Student: The target is a transcriptional regulator from Thalassospira, possibly a single domain of it: MITPVQSKMARAALDWTLGLTTHHSGVSQNTISRFERGGVSNQSTISALKFAYENAGIIFLDEENEGPGIRIKKNG

The starting binder is a nanobody, numbered sequentially along its chain: QVQLQESGGGLVQAGGSLRLSCAASGNISKVYEMGWYRQAPGKERELVASIYSGGVTIYADSVKGRFTISRDNAKNTVYLQMNSLKPEDTAVYYCAALALLAGGDPDDASGFGTYWGQGTQVTVSS

Backbone model:
């Protein structure tokens, strides 16, 4: 669903550490780190991260011709 | 450990404006998120607006275009400018902060906590 690079982009935009990401998503710090290094992660883990980022205002762009990206919602 | 102090609530006529302030203090390494929630009588507490240390903001649909959240990171203070107030905005408004305690590891969730103020009453008369 989202890619490792998109998770890193989202965390940088939100200024989220691994610990803060765990707080919002319920996904352990080790699991987030493994996912972001390209390790295998189950769909429920990836969905939980995506949901946490989207609730915080991240829009994930799946532009296959342009590659994966993000956008940040303005003013809510 | 962490204390939040709201101010700026009160009674105002419909169409008026109020500005809420909330300062976080205590044993804090960094405040990551600050926000405002409200609870009207007989209703559940709902998010009004939230702002992250990076400046990303979230608003409830019911307040978009009327309310503006901002923060002063140096003072660990969040503000809510409320314009074009309606009777439906009447509620107790609570400040919330998500903070890492002093000595906490930012890569470890155990050092993070959500802290709440005591609330400030906002009453909008018709």
């Amino acid at each position: 669903m989202i890619t490792p690079v998109q998770s890193k982009m989202a965390r940088a935009a939100l200024d989220w550490t691994l610990g803060l990401t765990t707080h919002h998503s319920g996904v352990s710090q080790n699991t987030i780190s493994r996912f972001e290094r390209g390790g295998v992660s189950n769909q429920s883990t990836i969905s939980a991260l995506k949901f946490a980022y989207e609730n915080a205002g991240i829009i994930f762009l799946d532009e296959e011709n342009e590659g994966p990206g993000i956008r940040i919602k303005k003013n809510g | 450990q962490v204390q939040l102090q709201e101010s700026g609530g009160g009674l105002v006529q419909a169409g008026g404006s109020l500005r809420l302030s909330c300062a976080a203090s205590g044993n804090i390494s960094k405040v990551y998120e600050m926000g405002w929630y409200r609870q009207a009588p007989g209703k559940e507490r709902e998010l009004v607006a939230s702002i992250y240390s990076g400046g990303v903001t979230i608003y409830a649909d019911s307040v978009k275009g009327r309310f503006t959240i901002s923060r002063d990171n140096a003072k660990n203070t969040v503000y809510l400018q409320m314009n074009s107030l309606k009777p439906e905005d009447t509620a107790v408004y609570y400040c919330a902060a998500l903070a890492l305690l002093a000595g906490g590891d930012p890569d470890d969730a155990s050092g993070f906590g959500t802290y709440w103020g005591q609330g400030t009453q906002v009453t909008v008369s018709s």

Where do they meet?

Tutor: The binder's CDR1 reaches target D15, T17 and L20. CDR2 covers target L14, W16, A56, I72 and N75, while CDR3 lies along target T17 to H24. All structures and binding outcomes here are computed predictions, not measurements.

Student: In CDR3, F112 rests on target G19 and L20. How would affinity compare with F112L?

Tutor: It is predicted to be lower, with no reliable pose. Leucine may cover this helix surface less well than a flat ring. The start remains our working design.

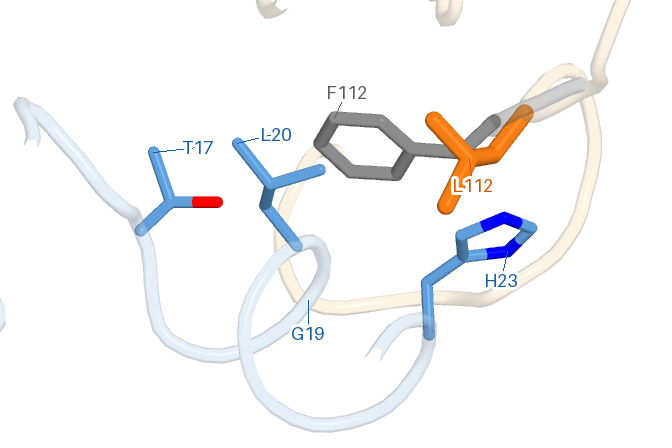
F112L overlaid on the earlier pose near target G19 and L20, with the old side chain gray, the new orange and target residues blue. Each close-up shows one of several predicted models, with close polar atoms joined by dashes; the text follows the consensus of the predictions, so the two can differ.

Student: Evaluate Y59E, L98Y and F112D together. Y59 touches target N75 and G76, L98 target L20, H23 and H24, and F112 target G19 and L20.

Tutor: Predicted affinity decreases, and the pose is uncertain. Aspartate beside a leucine could be costly, but any of the three may be responsible.

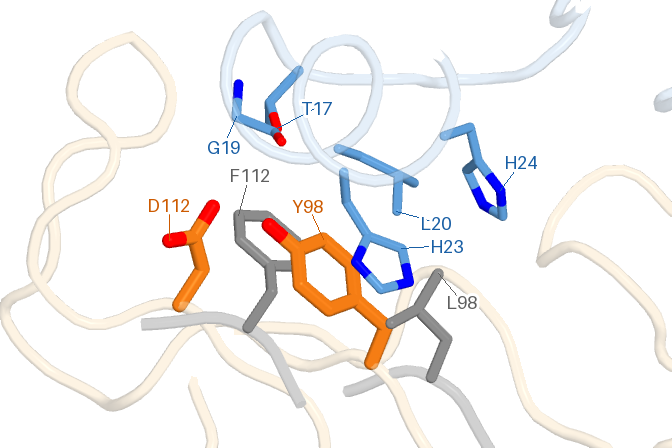
L98Y and F112D with target G19, L20, H23 and H24.

Student: Y52 lies against target L14, W16 and A56, T57 hydrogen-bonds to target N75's backbone, and D108 grazes target G19 and Q29. Does Y52I with T57V and D108P reduce affinity?

Tutor: Yes, in the prediction, and no clear pose emerges. Losing the ring or stiffening CDR3 might explain it.

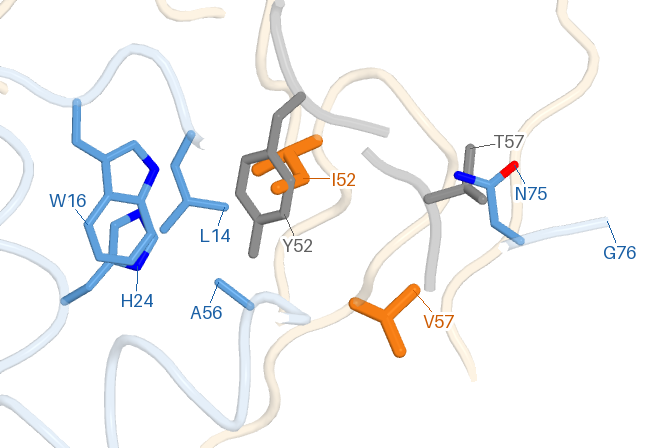
Y52I and T57V with target L14, W16, A56 and N75.

Student: What's the verdict on I58L, Y59F and A109W? The originals touch target A56, N75 and G76, and G19 and T22, respectively.

Tutor: Unfavourable: modelled binding weakens, without a dependable pose. Tryptophan may not fit where alanine meets the helix, though it isn't tested alone.

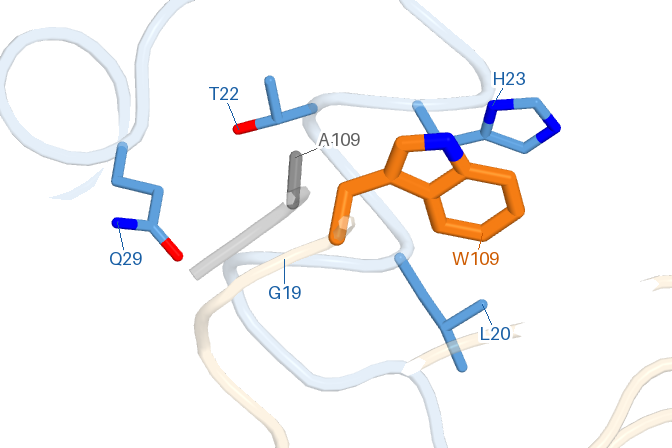
A109W with target G19, L20 and T22.

Student: Suppose I introduce L98V, where leucine presses on target L20, H23 and H24. What happens to binding?

Tutor: Predicted binding increases greatly, and this becomes the working design. Valine only brushes target L20 and H23, but binder E33 now packs against target H24, F112 reaches target H23, and D107 hydrogen-bonds to target L18's backbone. The shorter side chain probably lets its neighbours settle closer.

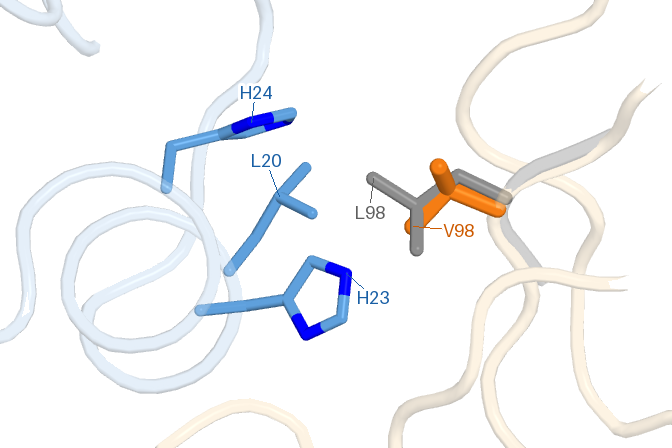
L98V with target L20, H23 and H24.

Student: Y32 contacts target T17 and L20, I58 target A56, and Y59 target N75. Does Y32T with I58L and Y59P disrupt association?

Tutor: Yes, severely, the prediction says, leaving no trustworthy pose. Threonine may leave target L20 uncovered, or proline may distort the binder's backbone.

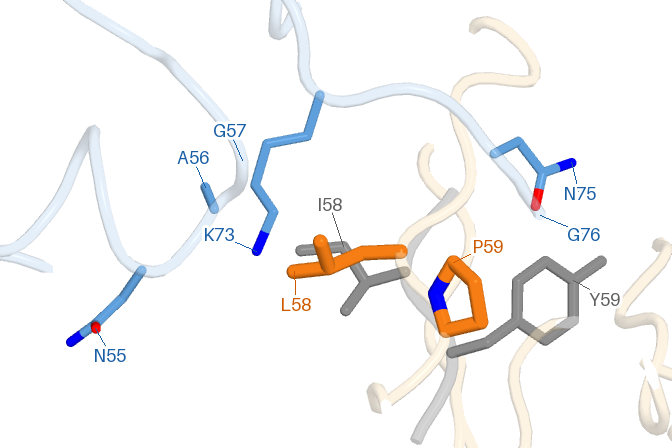
I58L and Y59P with target A56, N75 and G76.

Student: P106 sits against target T17, and its backbone hydrogen-bonds to target T17 and G19. How would P106S compare?

Tutor: Expected affinity is lower. Serine keeps those contacts, though binder D107 loses its bond to target L18. Proline's rigidity may help hold the loop in shape, so it stays.

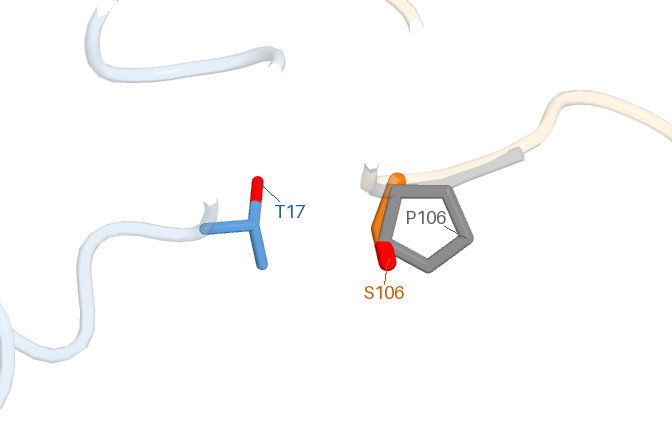
P106S with target T17.

Student: Evaluate I58R with V98I. I58 touches target A56, and V98 skims target L20 and H23.

Tutor: There is no discernible effect on predicted affinity, so neither is kept. Arginine adds packing and a backbone hydrogen bond at target N55, and binder Y52 picks up target L14. Isoleucine meets target H23, while F112 loses it. Gains and losses may cancel.

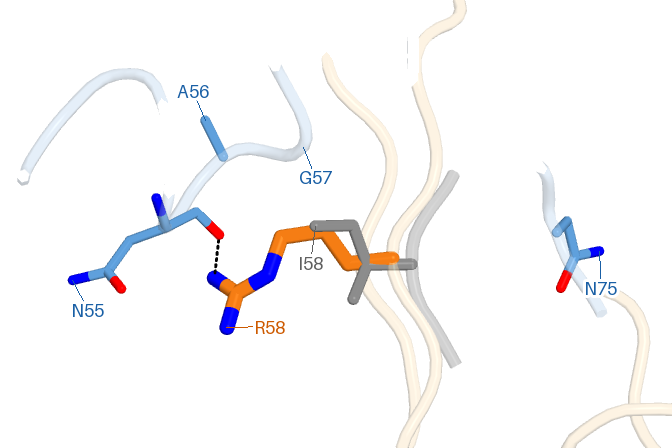
I58R with target N55 and A56.

Student: G113 just grazes target H23. Does G113H reduce affinity?

Tutor: No, computed affinity stays about level, and glycine remains. Histidine finds no lasting partner. Binder D107 again loses its bond to target L18, so that loss alone probably doesn't explain the P106S result.

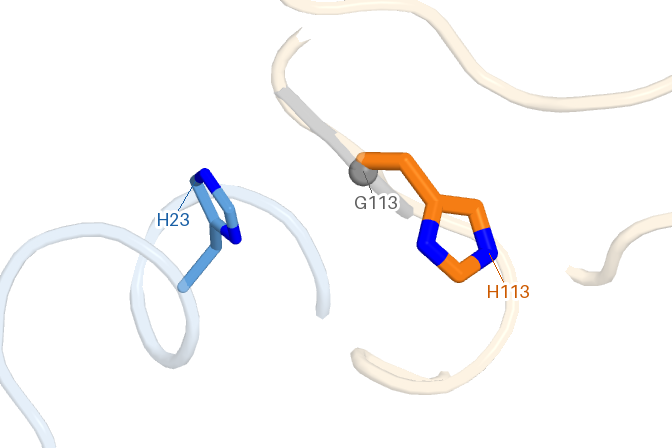
G113H with target H23.

Student: V56 lies on target L14 and I72, and Y59 on target N75. What's the verdict on V56I with Y59Q?

Tutor: Favourable: predicted binding improves, and both join the working design. Isoleucine keeps valine's partners and adds target A13, while glutamine still touches target N75. Filling that hydrophobic patch is a plausible reason, but the changes aren't separated.

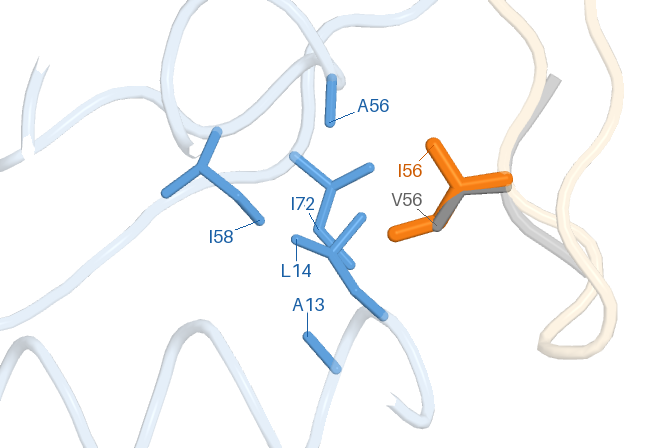
V56I with target A13, L14 and I72.

Student: Suppose I introduce I58V, shortening the side chain on target A56. What happens?

Tutor: Modelled binding stays put, so the working design does too. Valine still reaches target A56, suggesting the extra carbon contributes little.

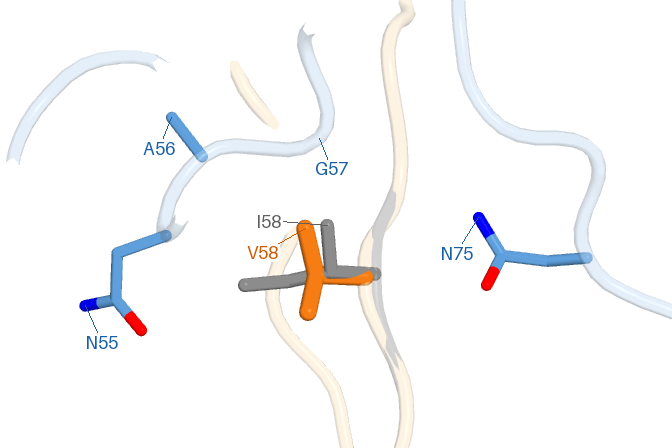
I58V with target N55 and A56.

Student: Y32 covers target T17 and L20, and A109 meets target G19 and T22. Does Y32D with A109L disrupt association?

Tutor: Yes, predicted association suffers heavily, and the pose is unresolved. A charge beside target L20, or crowding at target G19, could each be the cause.

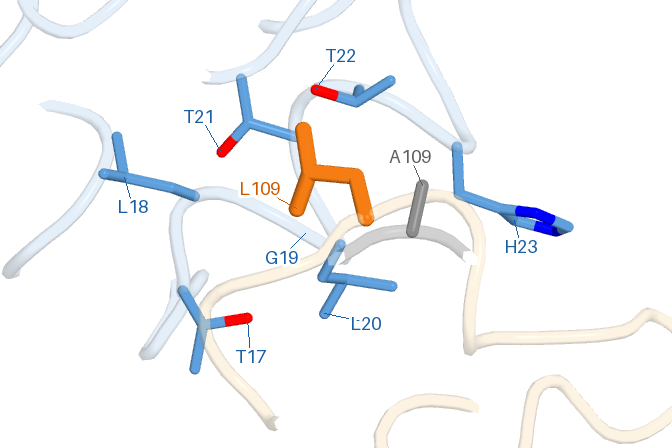
A109L overlaid on the earlier pose near target G19 and T22.

Student: G54 brushes target L14 and D15, T57's backbone hydrogen-bonds to target N75, and I58 touches target A56. How would G54L with T57I and I58V compare?

Tutor: Predicted affinity is higher, and all three carry forward. L54 lies against target D15, I57 packs against target N75 without the hydrogen bond, and V58 keeps target A56. Framework K64 also touches target G76. Since I58V alone is neutral, added packing at 54 or 57 is the likelier cause.

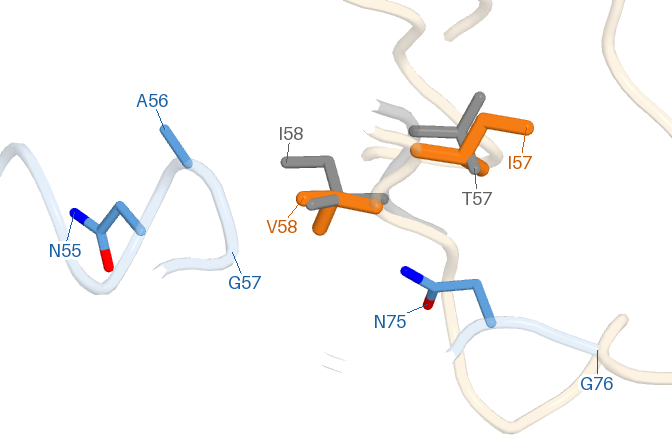
T57I and I58V with target A56 and N75.

Student: Evaluate G113N, at the glycine that skims target H23.

Tutor: Computed affinity is essentially unchanged, and we keep glycine. Asparagine also only skims target H23, so this position seems peripheral.

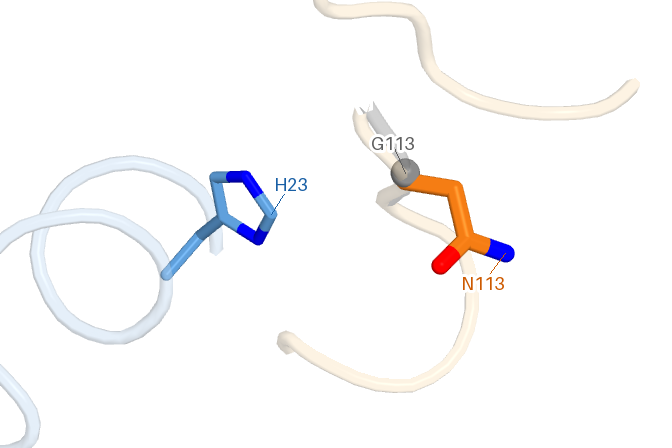
G113N with target H23.

Student: V98 lightly touches target L20, H23 and H24, and F112 covers target G19, L20 and H23. Does V98G with F112G reduce affinity?

Tutor: Yes, predicted affinity drops sharply, with no credible pose. Removing both side chains probably strips the helix of its hydrophobic cover and loosens CDR3.

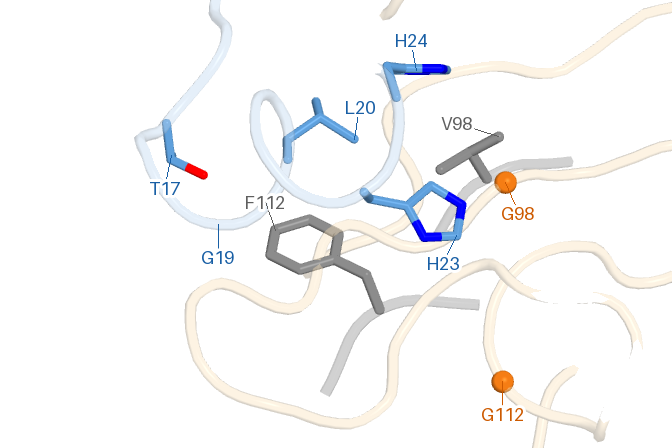
V98G and F112G overlaid on the earlier pose near target G19, L20, H23 and H24.

Student: What's the verdict on V98L with F112D, at those same residues facing target L20 and H23?

Tutor: Strongly unfavourable in the prediction, with no settled pose. Leucine already trails valine here, and aspartate replaces a hydrophobic ring with a charge, so both may contribute.

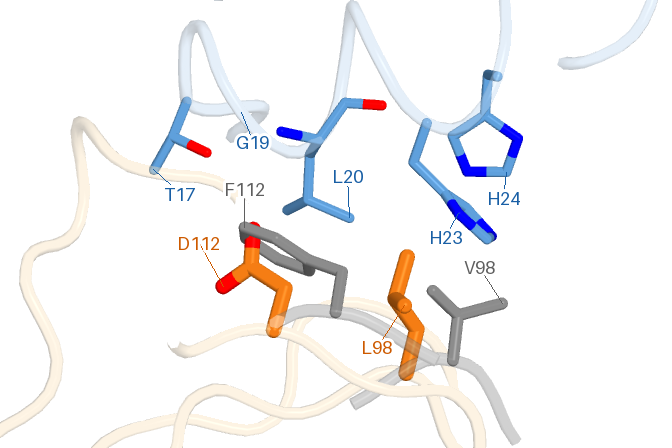
V98L and F112D with target G19, L20, H23 and H24.

Student: Which design comes out best?

Tutor: The one carrying G54L, V56I, T57I, I58V, Y59Q and L98V. Its predicted binding is far better than the start's, with moderate confidence in the interface: QVQLQESGGGLVQAGGSLRLSCAASGNISKVYEMGWYRQAPGKERELVASIYSLGIIVQADSVKGRFTISRDNAKNTVYLQMNSLKPEDTAVYYCAAVALLAGGDPDDASGFGTYWGQGTQVTVSS

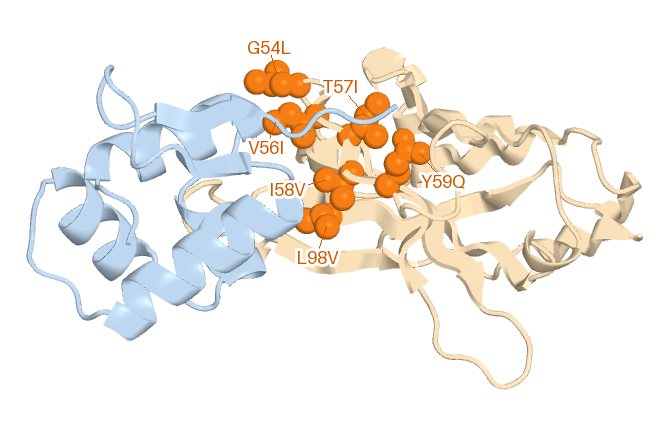
The final complex, with the target pale blue, the binder pale orange and side chains that differ from the start as orange spheres.

Student: So what does this target want?

Tutor: Along target G19 to H24, the predictions favour a compact valine at binder position 98 beside phenylalanine at 112, with proline at 106 on target T17. In CDR2 they favour aliphatic packing: I56 on target A13, L14 and I72, L54 on target D15, and I57 on target N75, though these arrive in groups. Position 58 takes valine or isoleucine, and 113 is tolerant.

The model also retains binder K30's salt bridge and S53's hydrogen bond to target D15, and E33's hydrogen bonds to target W16 and H24, all untested by changes.

Avoid leucine at 98 or 112, and serine at 106. On weaker evidence from combined changes, the predictions also favour keeping the tyrosines at 32 and 52, keeping 109 small, and putting no acidic side chain against target L20.